# A minibinder against a Cytophagales shikimate kinase

The binder covers a patch of shikimate kinase from Cytophagales made up of parts of two helices, a strand and the adjoining loops. This surface mixes charged side chains with nonpolar ones and exposed backbone. The binder, a 64-residue minibinder, meets it with its second and third helices and the loop between them.

Target sequence: MMQTQTTLVLVGMPGSGKSSVGRLLARELELPFADLDTLLEAEEGCSIAQIFEQRGEGYFRHRESQTLQQVLHSTVPLVLATGGGTPCYFDNMEQIRRQAFSIYLEVGWQELADRLSQQPGQRPLLAGLGHQASYVEELQEKFSWRIPFYRQAHVHIRLQEGVPVQEVVQQILQRLQQR

Starting binder sequence: MEEFIEMVREMLDAGKLTNEQFKDLIKMLAPIFRQERRKHGKDDHNKYIIGLNELIIRIILLVN

Predicted starting complex, target first:
């Protein structure tokens, strides 16, 4: 039986596949799926970028934490994909660990950079690198502080290059059975 | 199924449900969602799956 009685929460960097893995995981477990950034956009009526621009990051992080709490208090289990920053603010990661089963999708910095660079006609998330460190180095410098938060997750799934989403989901399901 | 989803949507839009009624509604929807998930398997774009998922999440966010 692959079903669970608790909410599953995916954490990790942007580009780690939280939403893709989360959707397939939810399908296999016959649970509803939500993406926290999508919920925030629906609630605010605009994109995350617009929320940051119009209301600021502090407002966004506060709303993010409030919406996270609403989901975690649900009496119906679901699969929740979080934003890359979600675990890193307030007591969010502590609450995730307390009220859900947390899964860190770990992707190496080079592979993460490769995944993020696949957007057509766009620079990687580290736009403005011009004559600075390589994209990989900038990514590490900007975001490595997040890793200790992600590593608090109950389970760590290391994503190897070329591994399909279906295999990642099977690894998660195996770890759930071992609980 | 379309008529059922629309009926629930109209109940939510009316804005007159109590917290207890939200909890009862989500308890009813969860097994229906699971049944539709099993029926439609790998079709993540099925309109009933999408609709029921959205209703459940909406209710979760409305419950105090």
């Amino acid at each position: 039986m692959m079903q669970t009685q608790t909410t599953l929460v995916l954490v990790g960097m942007p580009g780690s596949g939280k939403s893709s893995v989360g959707r397939l995981l939810a399908r296999e477990l016959e649970l509803p799926f939500a993406d926290l950034d999508t919920l925030l956009e629906a609630e605010e009526g605009c994109s995350i970028a617009q929320i940051f621009e119009q209301r600021g990051e502090g407002y966004f992080r506060h709303r993010e934490s409030q919406t996270l709490q609403q989901v975690l208090h649900s009496t119906v289990p679901l699969v929740l994909a979080t934003g890359g920053g979600t675990p890193c603010y307030f007591d969010n990661m502590e609450q995730i660990r307390r009220q859900a089963f947390s899964i860190y999708l770990e992707v190496g910095w080079q592979e993460l950079a490769d995944r993020l660079s696949q957007q057509p006609g766009q620079r990687p998330l580290l736009a403005g690198l011009g004559h600075q460190a390589s994209y990989v180095e900038e990514l590490q410098e900007k975001f490595s502080w997040r890793i200790p938060f992600y590593r608090q997750a109950h389970v760590h799934i290391r994503l190897q290059e070329g591994v399909p989403v279906q295999e990642v989901v099977q690894q998660i399901l195996q770890r759930l059975q071992q609980r | 199924m379309e008529e059922f989803i629309e009926m629930v949507r109209e109940m939510l839009d009316a804005g007159k449900l109590t917290n207890e009624q939200f909890k009862d509604l989500i308890k009813m929807l969860a097994p229906i969602f699971r049944q539709e998930r099993r029926k439609h398997g790998k079709d993540d774009h099925n309109k009933y799956i999408i609709g029921l998922n959205e209703l459940i999440i909406r209710i979760i966010l409305l419950v105090n």

Nothing here has been tested in an assay, and all structures and effects on binding are computed. Each step makes one swap in the running best and is compared with that design.

## Helix 2 and the loop that follows it

Step 1 is Arg37Glu in binder helix 2, where the arginine lies against target Arg27 and Glu30. The swap is predicted to destabilize the complex severely, and the starting design remains the running best. The variant has no reliable modelled pose, so its contacts cannot be described. A likely cause is that glutamate removes a long, positive side chain and puts negative charge beside target Glu30.

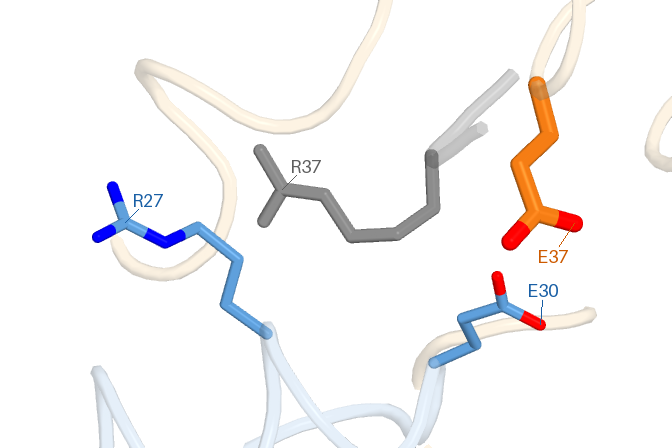
Arg37Glu, laid onto the earlier design's pose beside target Arg27 and Glu30, with the old side chain gray, the new one orange and target residues blue. Throughout, dashed lines are the polar contacts of just the one model drawn; the text goes by what most predictions agree on, which may be fewer bonds.

In step 2, Arg34Tyr replaces another helix 2 arginine that rests on target Glu30. The complex is predicted to be destabilized, and the swap is dropped. Tyrosine only grazes target Glu30, Val76 and Pro77. Its rigid, neutral ring probably suits the glutamate less well than a flexible, positive side chain does.

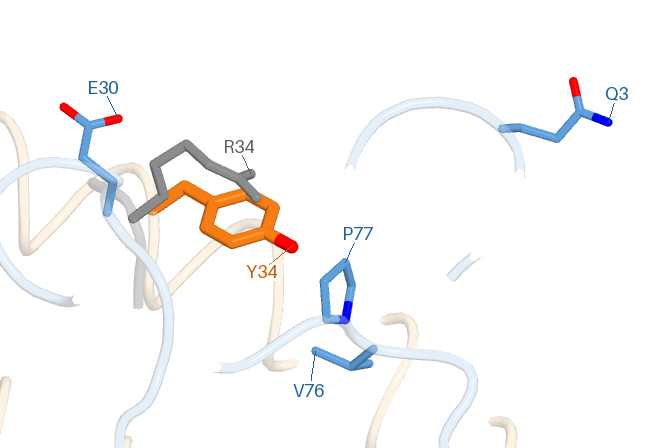
Arg34Tyr with target Gln3, Glu30, Val76 and Pro77.

Step 3 moves to the binder loop with Asp44Gln. The aspartate sits against target Arg27 and forms a salt bridge with it. This swap is predicted to destabilize the complex and is not kept. Glutamine still touches Arg27, but its neutral amide cannot form the salt bridge, which suggests that the charge matters more here than contact alone.

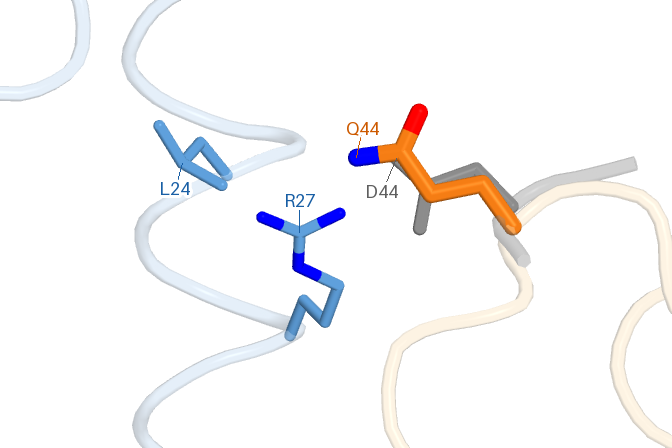
Asp44Gln with target Leu24 and Arg27.

Step 4, Lys42Arg, alters a loop lysine that packs against target Arg27 and hydrogen bonds to it through the binder backbone. Predicted stability is essentially unchanged, so lysine stays. Arginine keeps both interactions and adds a salt bridge to target Glu28, but it also brings its positive charge close to Arg27. The attraction and repulsion may roughly cancel.

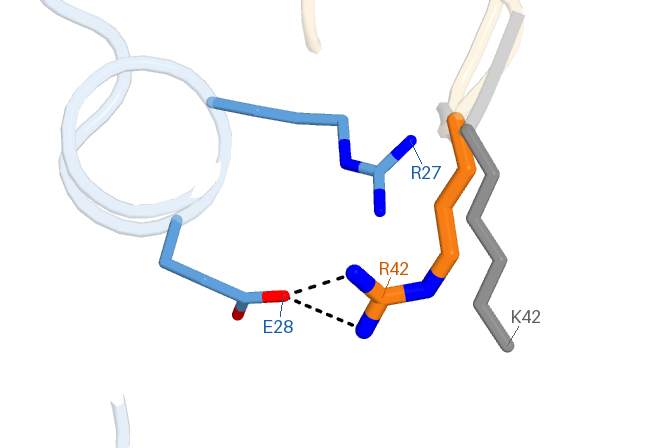
Lys42Arg with target Arg27 and Glu28.

## The contacts around target Pro32

Step 5 is Phe33Asp in binder helix 2, where the phenylalanine ring covers target Glu30, Leu31 and Pro32. A large destabilization of the complex is predicted, and the swap is discarded. No dependable pose emerges for the variant. Aspartate is small, charged and costly to bury, so it probably gives up the nonpolar packing on the target loop while also repelling Glu30.

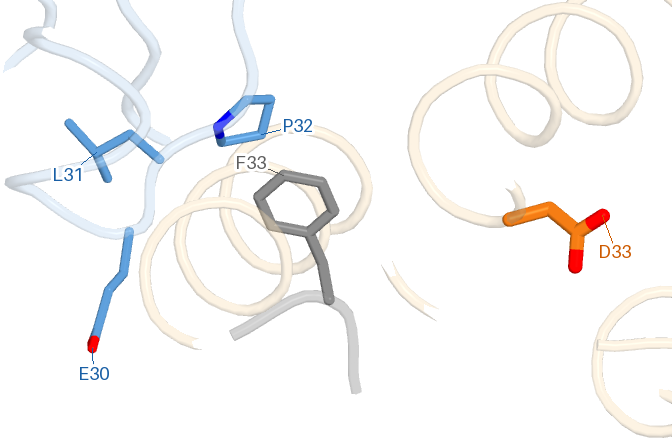
Phe33Asp, laid onto the earlier design's pose, with target Glu30, Leu31 and Pro32.

Step 6 makes Asn53Met in binder helix 3. The asparagine contacts target Pro32 and hydrogen bonds to the backbone of target Phe33. The swap is predicted to destabilize the complex strongly and is set aside. This variant cannot be placed on the target with confidence. Methionine has no amide to pair with the target strand, and its extra length may crowd the site, so the position appears to need a compact polar group.

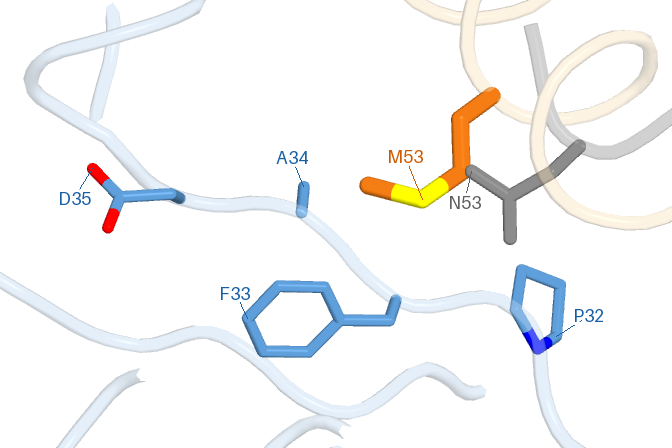
Asn53Met, laid onto the earlier design's pose, with target Pro32, Phe33, Ala34 and Asp35.

## The binder residues around target Arg27

Step 7 returns to the binder loop with Lys42His, replacing the lysine that lies along target Arg27 and makes a backbone hydrogen bond to it. The complex is predicted to be greatly destabilized, and lysine is retained. The variant's position on the target is left uncertain. Histidine has the same backbone groups, so the difference presumably lies in the side chain. Lysine and arginine are both long, flexible and positive, whereas histidine carries a short, mostly neutral ring.

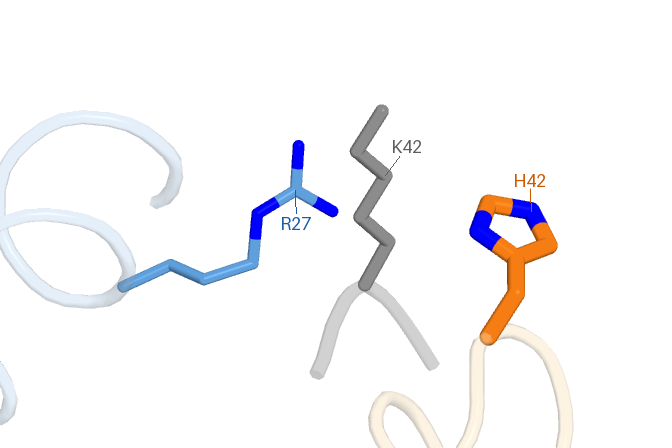
Lys42His, laid onto the earlier design's pose, with target Arg27.

Step 8 is Gly41Pro, at the neighboring loop position, where glycine makes only a glancing contact with target Arg27. The swap is predicted to stabilize the complex, and the variant becomes the running best. Proline touches Arg27 just as lightly, so direct contact does not explain the gain. One possibility is that replacing the most flexible residue with the most constrained one steadies the loop that presents binder Lys42 and Asp44.

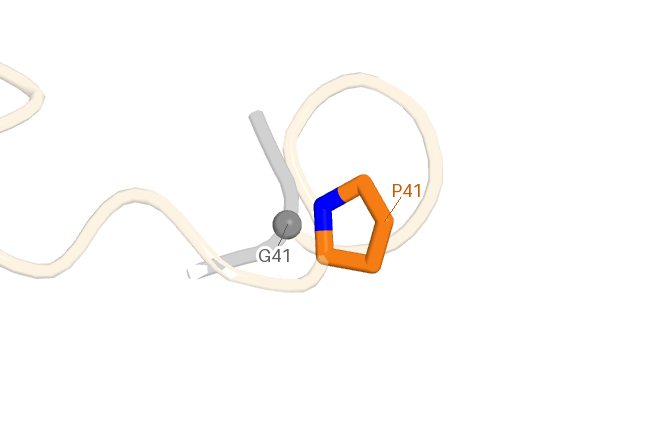
Gly41Pro, with no target residue close enough to be drawn.

With Pro41 in place, step 9 makes Arg37Ala, shortening the helix 2 arginine that spans target Arg27 and Glu30. This is predicted to destabilize the complex sharply and is not carried forward. As with glutamate at this position, no trustworthy pose results. Alanine introduces no negative charge, so repulsion alone cannot account for both losses. The reach of the arginine, its positive charge or both seem to be needed.

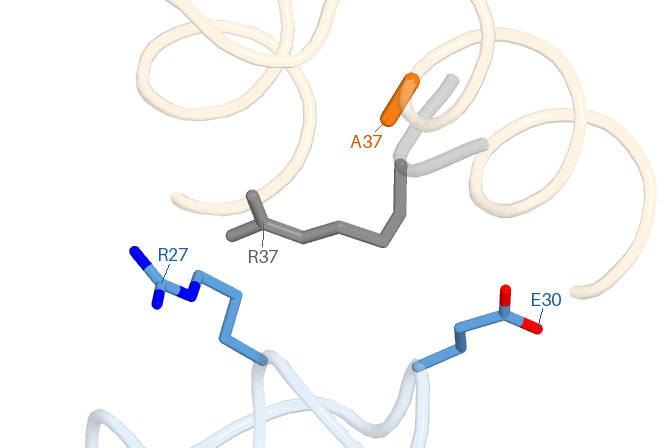
Arg37Ala, laid onto the earlier design's pose, with target Arg27 and Glu30.

## Helices 2 and 3 near target Ser74 to Val76

Step 10, Pro31Arg, changes a residue within binder helix 2 that has no persistent contact with the target. The complex is predicted to be stabilized, and the new running best carries Pro31Arg + Gly41Pro. Arg31 makes no lasting target contact either, but new interactions appear elsewhere. Binder Lys23 and Lys27 now rest on target Thr75, and the backbone of binder Val63 hydrogen bonds to target Gln70.

Proline lacks the backbone NH used in helical hydrogen bonding and tends to bend a helix. Removing it may let helix 2 settle more closely along the target. Only arginine is tried here, so the loss of proline cannot be separated from the addition of a positive side chain.

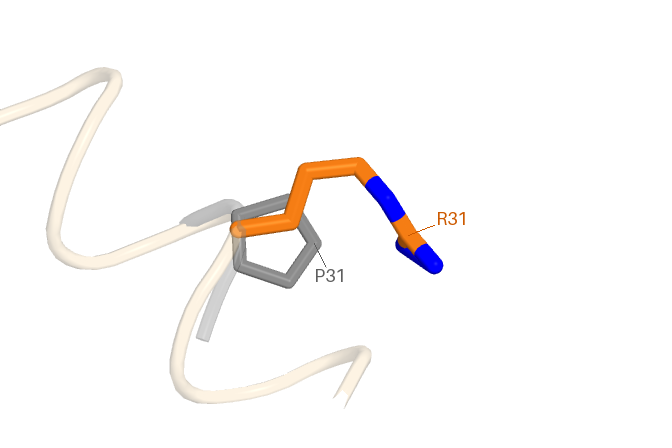
Pro31Arg, with no target residue near enough to show.

Step 11 is Asp24Ala, also in binder helix 2 and also at a position without sustained target contact. It is predicted to leave the stability of the complex about the same and is not adopted. Alanine likewise stays clear of the target. It generally favors helices more than aspartate does, but that brings no evident benefit here.

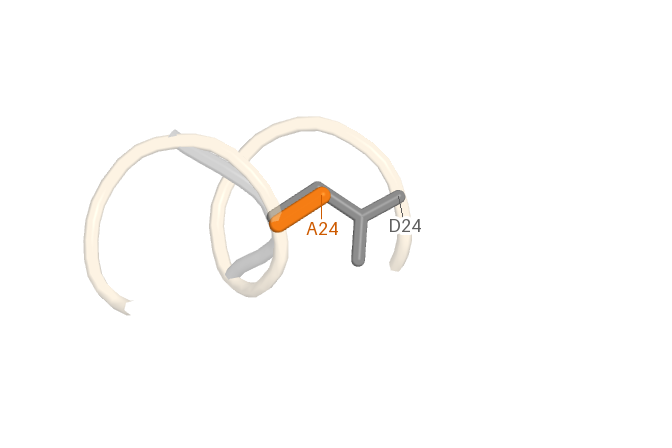
Asp24Ala, with no target residue within drawing range.

Step 12 makes Ile60Tyr in binder helix 3, where isoleucine packs against target Ser74. The swap is predicted to destabilize the complex heavily, so isoleucine remains. Tyrosine keeps the Ser74 contact, reaches target Val76 and Leu78, and hydrogen bonds to the backbone of Val76. These added contacts do not explain the loss. The larger ring may be accommodated only at a cost to the fit of the surrounding interface.

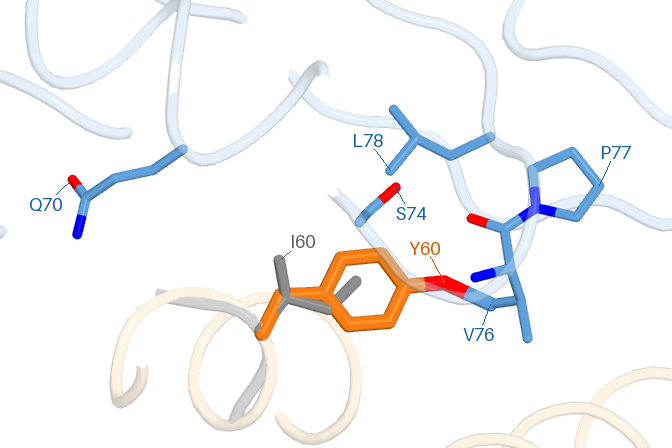
Ile60Tyr with target Gln70, Ser74, Val76, Pro77 and Leu78.

## Binder positions outside the contact surface

In step 13, His45Lys replaces a binder loop histidine that does not consistently touch the target. No appreciable change in stability is predicted, and the running best is unaltered. Lysine finds no regular partner on the target either. Although it directly follows Asp44, this position seems to contribute little through its side chain.

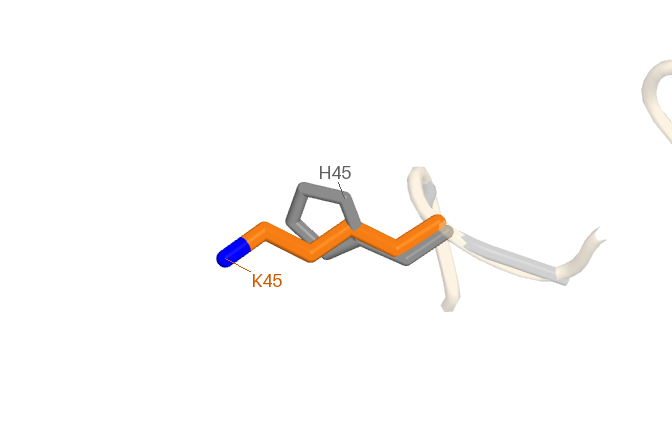
His45Lys, with no target residue close enough to appear.

Step 14 is Met11Glu in binder helix 1, where methionine has no steady contact with the target. The complex is predicted to be about as stable as before, and the swap is not retained. Glutamate also remains out of contact, which probably explains why a change from nonpolar to charged makes so little difference.

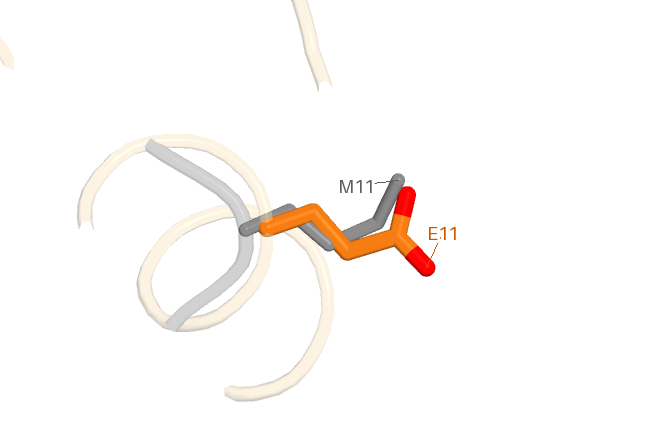
Met11Glu, with no target residue near enough to be drawn.

## Contact positions in the loop and helix 3

Step 15 applies Lys42Arg to the running best, which now has proline at position 41. The lysine still packs on target Arg27 and bonds to it through the binder backbone. The predicted effect on stability is neutral, and lysine stays. Arginine preserves those contacts and again places its charge near Arg27, this time without the salt bridge to target Glu28. The similar outcome with and without that bridge suggests that the long, positive side chain and the shared contacts matter more.

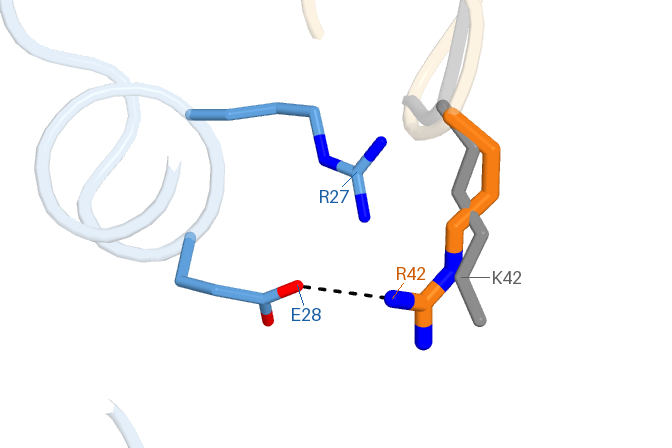
Lys42Arg in the updated binder, with target Arg27 and Glu28.

Step 16, Ile57Val, trims a binder helix 3 side chain that lies on target Ala34 and Leu39. The swap is predicted neither to stabilize nor to destabilize the complex noticeably, and it is not taken up. Valine reaches the same residues, and binder Asn53 gains packing against target Phe33. Both side chains are branched and nonpolar, which appears sufficient for this patch.

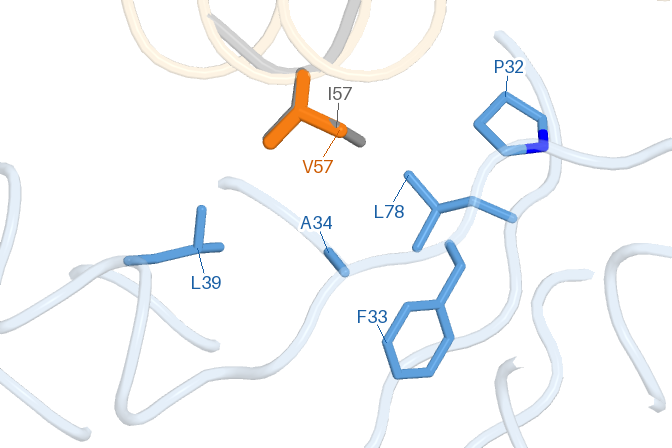
Ile57Val with target Pro32, Phe33, Ala34, Leu39 and Leu78.

Step 17 is Asp44Glu, lengthening the binder loop residue that forms a salt bridge with target Arg27. Predicted stability holds roughly level, so aspartate is kept. Glutamate maintains the salt bridge and packs against Arg27, while binder Phe33 regains contact with target Glu30. Glutamate and glutamine are similar in size, so the contrast with step 3 points to negative charge as the useful feature.

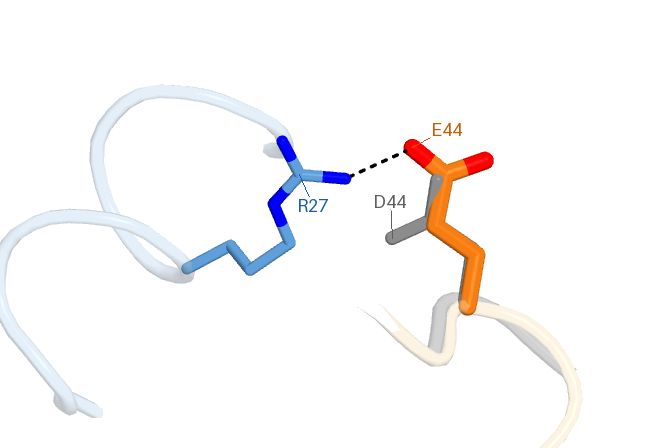
Asp44Glu with target Arg27.

## The resulting interface

The best design overall is Pro31Arg + Gly41Pro. It is predicted to form a more stable complex than the starting design, and its interface is modelled with confidence. Neither swap makes substantial contact with the target, so both probably act through the binder's conformation.

Final binder sequence: MEEFIEMVREMLDAGKLTNEQFKDLIKMLARIFRQERRKHPKDDHNKYIIGLNELIIRIILLVN

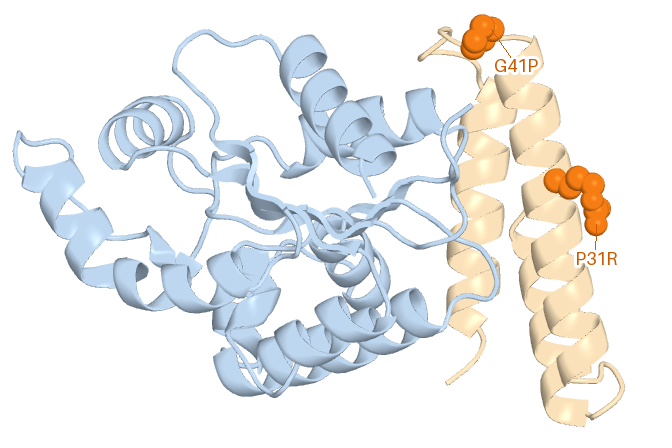
The whole final complex, with the target pale blue, the binder pale orange and the side chains that differ from the start as orange spheres.

## What this target asks of a binder

Around target Arg27 and Glu30, the predictions favor complementary charges. Arginine is preferred at binder positions 34 and 37 beside Glu30, and binder Arg38, which is not varied, also forms a salt bridge with that glutamate. Opposite Arg27, position 44 accepts aspartate or glutamate, and position 42 accepts lysine or arginine.

Along target Leu31 to Leu39, the predictions favor a large nonpolar ring at binder position 33, a compact hydrogen-bonding side chain such as asparagine at 53, and isoleucine or valine at 57. Near target Ser74, they prefer isoleucine to tyrosine at position 60. Binder Ile26, Ala30, Ile56 and Leu61 add further packing, although no step tests them.

The modelled results argue against removing the charges that face Arg27 and Glu30, placing an acid at binder position 33 or 37, putting histidine at 42, or losing the hydrogen bond from Asn53 to the target strand. Positions 11, 24 and 45 tolerate the swaps tried. The predicted gains come from proline in the loop at position 41 and arginine in place of the helix 2 proline at 31, with the main contact residues left intact.